# Fitting a helical minibinder to a beta-barrel surface

A surface that mixes nonpolar and polar groups poses a double problem. A binder must cover the hydrophobic side chains closely enough to exclude water, yet leave no polar group buried without a partner. The target here, an outer membrane protein beta-barrel domain-containing protein from Idiomarinaceae, presents such a surface across its strands and loops. The binder is a helical miniprotein of 69 residues.

Target sequence: MFIQARSLKYFLLLTILGFLNTTISANAFANDDDNILHGPNWRVLDISYATERDRDSDAKADVLNLRASLPVMAHGLFAVELNAGEITNGQNLGDMNAYQLNLMGGLRMAASDSADLFVLAGATRVEMETDSYNVGEHGFITQAGMRGRLNENLDISSYIQFSKTGGMSTSSWHGDVRYNLFERVDLYLGAGIYSRAWSGKIGFSLHF

Starting binder: HMSRKTQKILFRILKLKVLYSQYPPDDDIDDEDEKEEKREILEEIQALEAELAVSFAEDEEEDRRRGGQ

Predicted structure:
Amino acid sequence: MFIQARSLKYFLLLTILGFLNTTISANAFANDDDNILHGPNWRVLDISYATERDRDSDAKADVLNLRASLPVMAHGLFAVELNAGEITNGQNLGDMNAYQLNLMGGLRMAASDSADLFVLAGATRVEMETDSYNVGEHGFITQAGMRGRLNENLDISSYIQFSKTGGMSTSSWHGDVRYNLFERVDLYLGAGIYSRAWSGKIGFSLHF
Amino acid sequence: HMSRKTQKILFRILKLKVLYSQYPPDDDIDDEDEKEEKREILEEIQALEAELAVSFAEDEEEDRRRGGQ
């Protein structure tokens, strides 16, 4: 197991900044009696392309991401996430493909009229493929954070993710923005911070 | 094919190689803590590669016993 104190510092800073921004936005949207802005729509499908870049090397990954969520009752939440990507190693260690499936359930709770807290936990399956091998492991994944609407057209979220597969742990922070283009279609932008890498995402969200 | 033990060893090796690739080349590392981190990862990879060789040999022996009926 590997502890990376430098990554923890960056992770905490960005999480604090994300929560502060969400708190300010929720207060800005809080309105006494006539606020018709409702909380985020958890019935959504996200389709995106992500690039993951290392801070200190030429290693990178290109990832197709699919994520679907569904509200359950008043406070429940289900989510499924699929990642498929190619990892390019900058030090000529060989390229590989990686695939990940996350199946998660959890809870959502109103933090304000327009924002929810949430926690998801579940199972993850990661497979790694090289020219010579295809191997995979199961594990555990959790996500916790906040999501809210800033106005009728703009939805933001900030969350942390922990996962453990094959005895190895990964933590990351993610921030996402959805901007409404059409009635049920949003532009989707995202960013992620990992121990030695960052990511950017672009895609679409479909509300159903 | 590969036993569950061999698959776990190989999965860990691949994850560590990805992590290792995220560090700068050895000549470009100025931070002594970062050099030590990178060295520790390589040492673990090397230890696991030795375990992998033993585990592959065990798998081949098991397959020979089963395939030879």

All structures and outcomes here are computed predictions, and none comes from an experiment.

At the start, the binder's first helix lies across the target's strands, while the following loop and second helix meet the target's loops. Each round edits the best design so far, called the incumbent.

## Round 1: Q7F, F11K and P25N

With Q7F, F11K and P25N, the binder is predicted to bind far less readily. In the incumbent, F11 of the first helix rests against the target's V126, M128, V135, G136, E137, T165 and G166, whereas Q7 and the loop residue P25 only graze target V135 and Q91, respectively. The variant cannot be placed reliably. A charge on a partly hydrophobic patch is a plausible cause, but the three edits cannot be separated. The starting design stays.

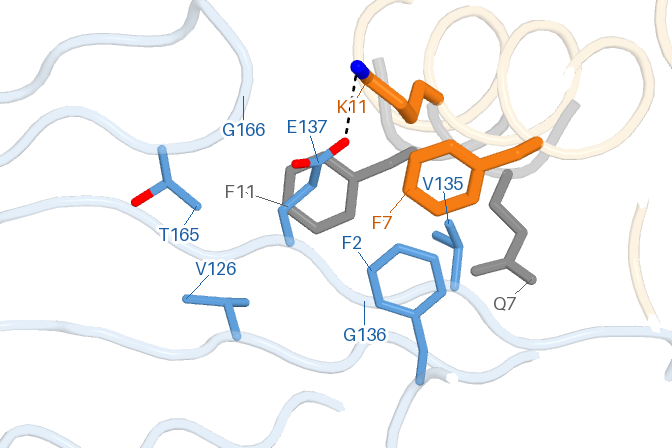
F11K and Q7F, with old side chains in gray, new ones in orange and target residues, including V126, V135 and E137, in blue. Throughout, dashed lines are the polar contacts of just the one model drawn; the text goes by what most predictions agree on, which may be fewer bonds.

## Round 2: Y23L

Predicted affinity for the Y23L variant goes down. Y23, in the binder's loop, lies against target R196 and makes a backbone hydrogen bond to target Q91. With leucine, no dependable binding arrangement emerges. Since leucine has the same backbone groups, the likely loss is the flat ring, which suits an arginine neighbour and may steady the loop. Tyrosine is retained.

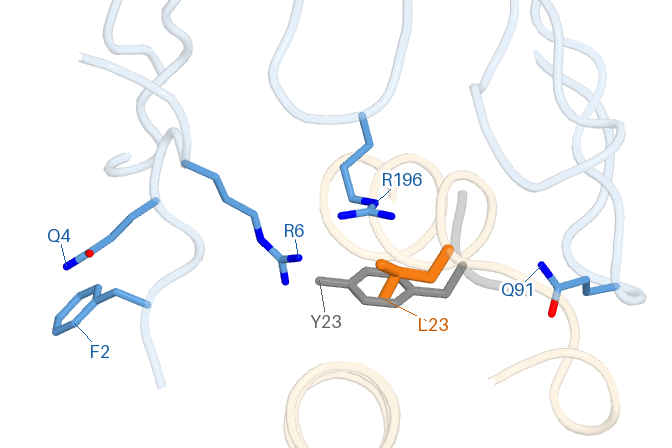
Y23L, with target residues including Q91 and R196.

## Round 3: I41T

Were the binder to take on I41T, the expected result would be weaker binding. Neither residue at this second-helix position keeps in touch with the target, so contacts do not explain the result. A smaller, more polar side chain might loosen the binder's own packing. The edit is dropped.

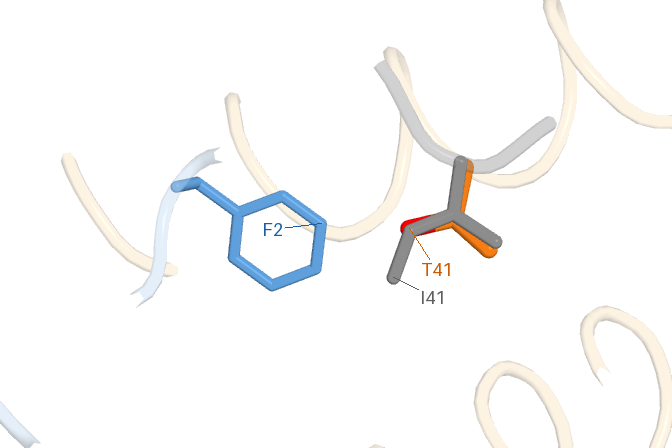
I41T, shown with target F2.

## Round 4: K15M

In the prediction, the K15M variant seems to bind more strongly than the incumbent. Both side chains reach from the first helix to target M128 and M168. Methionine keeps much of lysine's length and flexibility without its charge, which probably suits these nonpolar neighbours better. Elsewhere, binder F56 gains contact with target Y133, and binder R4 is no longer close to the like charge of target R125. K15M is carried forward.

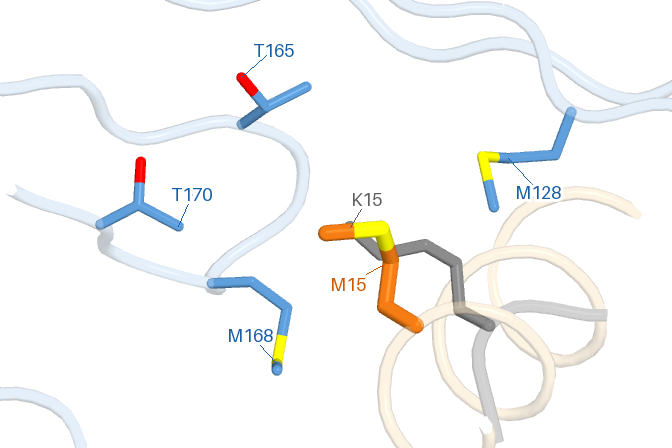
K15M among target M128, T165, M168 and T170.

## Round 5: E44Q

Given E44Q, the modelled binder engages the target less readily. This second-helix position makes no lasting target contact before or after, yet the binder's L14, V18 and Y20 lose touch with target M96, I87 and L93, respectively. Removing the charge may alter how the first helix is presented, although the link is uncertain. E44 stays.

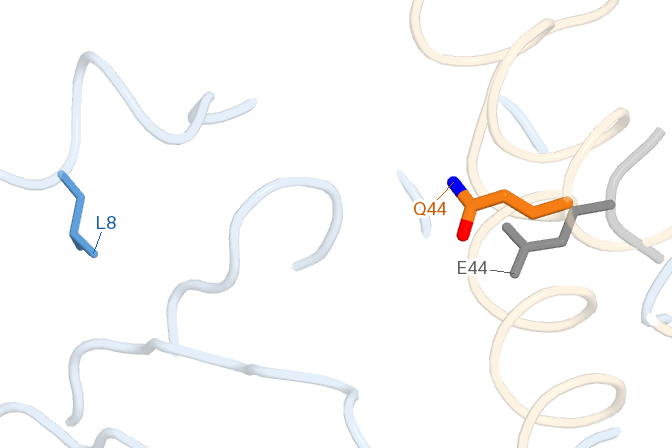
E44Q, shown with target L8.

## Round 6: L14N

Computed affinity for the L14N variant goes up. Leucine at this first-helix position touches target M96, M128 and T130. Asparagine keeps the methionines and gives up T130, while binder S21 gains a backbone hydrogen bond to target Q91. An amide is no obvious partner for methionine, so the benefit may come from a small adjustment in how the helix sits. L14N joins K15M in the incumbent.

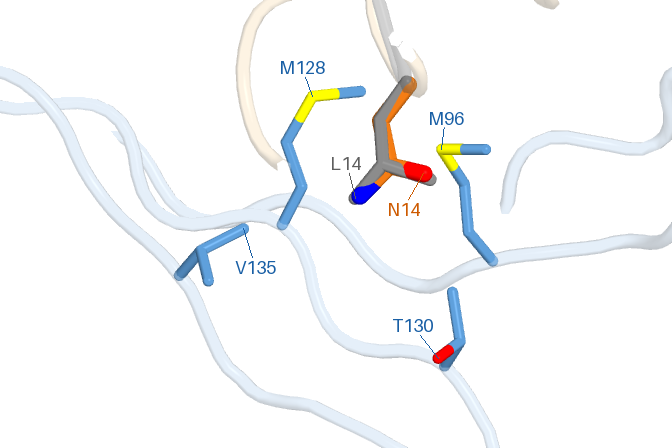
L14N beside target M96, M128, T130 and V135.

## Round 7: L19N, Q22S and E49Q

Should the binder take on L19N, Q22S and E49Q, the predicted result would be improved binding. At the end of the first helix, Q22 leans on target D54 and R196. Serine gives up D54 but stays against R196, adding side-chain and backbone hydrogen bonds to it. Binder positions 19 and 49 have no persistent target partner in either form. Meanwhile, binder N14 gains contact and a hydrogen bond with target Y133.

A short hydroxyl side chain beside arginine offers an attractive explanation, but no edit is tested alone. All three are carried forward.

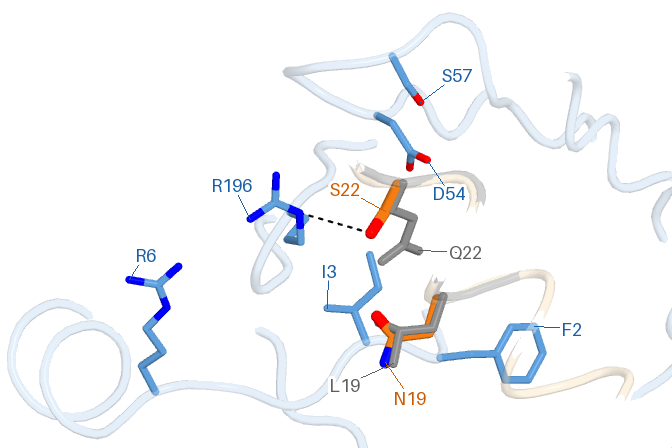
Q22S and L19N, with target residues including D54, S57 and R196.

## Round 8: F11Y

As modelled, the F11Y variant appears to bind far less strongly than the incumbent. Tyrosine forms a hydrogen bond to target T165 but loses phenylalanine's contacts with target M128 and V135. Binder Q7 also leaves V135, while binder R12 and K17 pick up target M168 and L93. Accommodating the hydroxyl probably draws the ring off its hydrophobic seat, at a cost the new bond does not repay. F11 is retained.

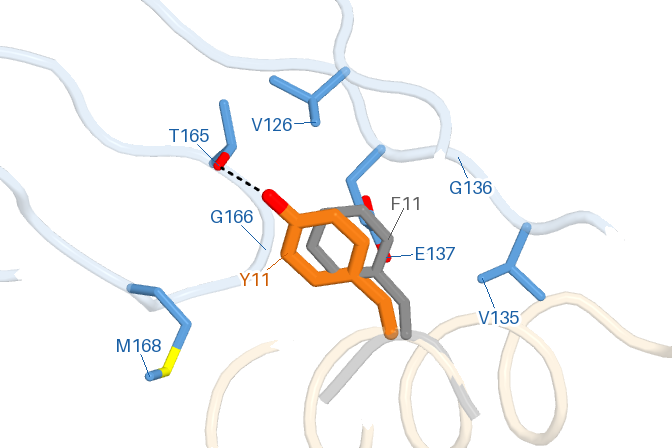
F11Y, with target residues including V126, V135 and T165.

## Round 9: K38M

Carrying K38M, the binder is expected to bind far less readily. K38 extends from the second helix to hydrogen-bond with target Q91, and the variant has no trustworthy placement. Methionine cannot donate that bond, which may explain the loss. The exchange that helps beside the target's methionines thus appears ill suited beside a polar amide. Lysine stays.

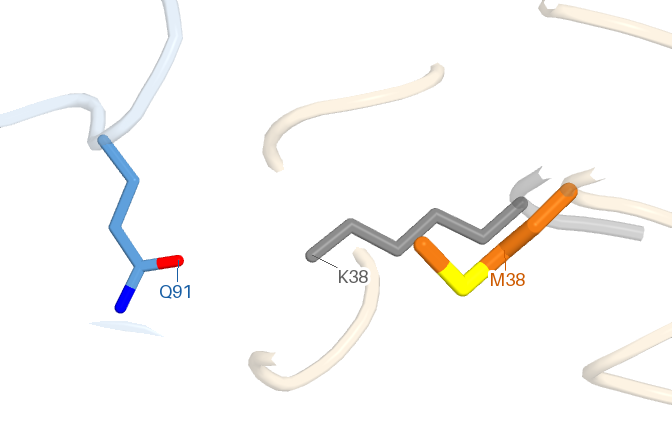
K38M beside target Q91.

## Round 10: N19H

Predicted affinity for the N19H variant stays about the same. N19, on the first helix, has no regular target partner, and histidine only brushes target R196. So marginal a contact presumably adds little. The incumbent keeps N19.

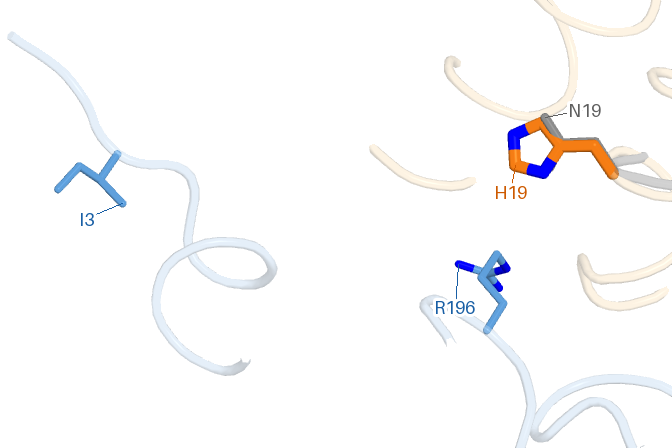
N19H, shown with target I3 and R196.

## Round 11: K8D, F11L and Y20A

Were the binder to adopt K8D, F11L and Y20A, the computed result would be a large loss of binding. In the incumbent's first helix, K8 skims target E137, F11 covers the patch around target V126, and Y20 touches target L93. The variant finds no reliable position. Aspartate could repel E137, and the smaller leucine and alanine could leave nonpolar surface uncovered, but this round cannot apportion the loss. None of the edits is kept.

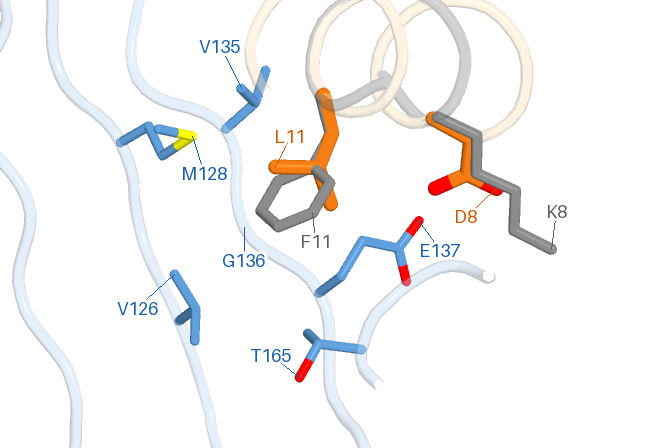
F11L and K8D, with the variant laid onto the earlier design's pose, near target V126, M128, V135 and E137.

## Round 12: R12Q, V18A and S21T

It seems from the prediction that the variant with R12Q, V18A and S21T binds far less strongly than the incumbent. All three lie in the first helix. R12 only grazes the target loop from G166 to M168, whereas glutamine hydrogen-bonds to the G166 backbone and rests on M168. Alanine gives up V18's contacts with target I87 and M96 for a faint touch on L93. Threonine keeps S21's backbone bond to target S57 but loses both contact and hydrogen bond with N89.

Elsewhere, binder K17 gains target L93 as binder Y20 loses it, and binder R4 and K38 lose their hydrogen bonds to target G136 and Q91. These losses apparently outweigh the gains, though no single edit can be blamed. The incumbent stands.

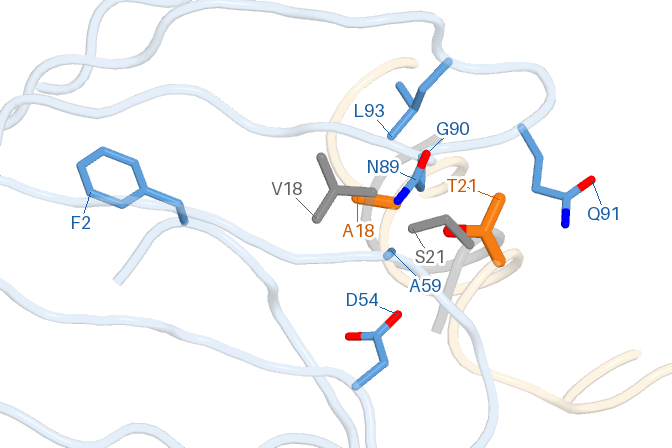
S21T and V18A, with target residues including N89, Q91 and L93.

## Round 13: Y23D

With Y23D, the binder is predicted to engage the target far less readily. Aspartate keeps neither the backbone bond to target Q91 nor the contact with target R196, and the binder settles in a different position. Its Q7, V18 and Y20 part from target V135, M96 and L93, although its R12 gains target M168. No salt bridge to R196 replaces the lost contact. Together with Y23L, this suggests that tyrosine's shape helps set the register of the interface. Y23 stays.

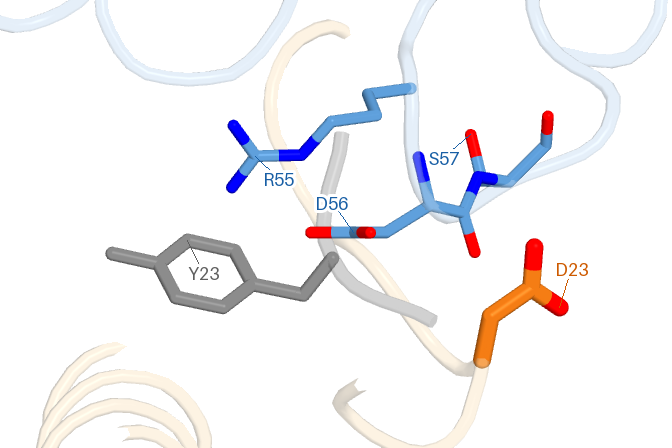
Y23D, with the old binder laid onto the new pose, near target R55, D56 and S57.

## Round 14: F11L

Modelled affinity for the F11L variant falls steeply. Phenylalanine spans target V126, M128, V135 and their neighbours, while the leucine variant yields no credible complex. This edit alone therefore suffices for a large loss, although that does not clear its companions in round 11. Hydrophobicity is apparently not enough without the breadth of the ring. F11 is kept.

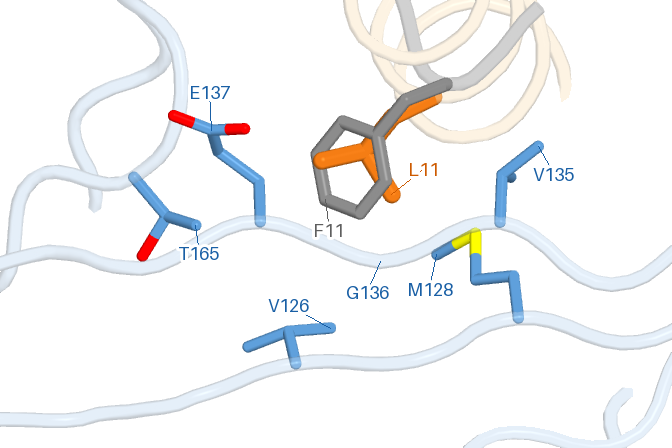
F11L, with target residues including V126, M128, V135 and T165.

## Round 15: N14L

If the binder took on N14L, the expected result would be weaker binding. Leucine keeps target M96 and M128 and regains T130, but forfeits the contact and hydrogen bond with Y133. Binder S21 and Y20 lose target N89 and L93, while binder K17 gains L93 and binder E37 forms a salt bridge with target R6. The reversal agrees with round 6: asparagine is preferred in both settings, perhaps partly through the seating of the helix, since its first advantage precedes the Y133 bond. N14 stays.

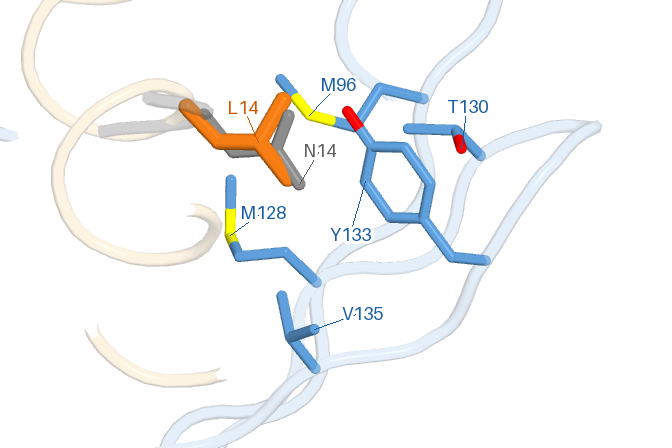
N14L, with target residues including M96, M128, T130 and Y133.

## The resulting design

The best design overall is the incumbent from round 7, carrying L14N, K15M, L19N, Q22S and E49Q. It is predicted to bind far better than the start, and its interface is modelled with confidence.

Final binder: HMSRKTQKILFRINMLKVNYSSYPPDDDIDDEDEKEEKREILEEIQALQAELAVSFAEDEEEDRRRGGQ

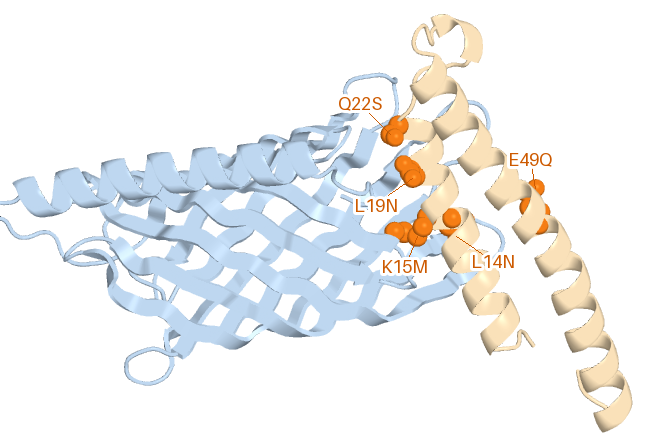
The whole final complex, with the target in pale blue, the binder in pale orange and side chains that differ from the start as orange spheres.

## What this target wants from a binder

The predictions favor a helix that lays an unsubstituted aromatic ring, F11, across target V126, M128 and V135. Nearby, they prefer uncharged, flexible M15 against target M128 and M168, and the small amide of N14 within reach of target Y133. Binder V18 and Y20 cover target I87, M96 and L93, though neither is tested alone.

Toward the target's loops, the predictions favor the binder's aromatic Y23 against R196 and a hydrogen-bond donor, K38, at Q91. The binder's small S21 and S22 bond to target N89 and R196, but their value rests on combined edits. Binder R4 and E34 make salt bridges with target E137 and R196, and their importance is untested.

The changes to avoid, on this evidence, are tyrosine, leucine and probably a charge at binder position 11, leucine or aspartate at 23, and loss of the donor at 38. Position 19 accepts asparagine or histidine about equally. Lack of target contact is no guarantee of such freedom, however, since both I41T and E44Q weaken predicted binding.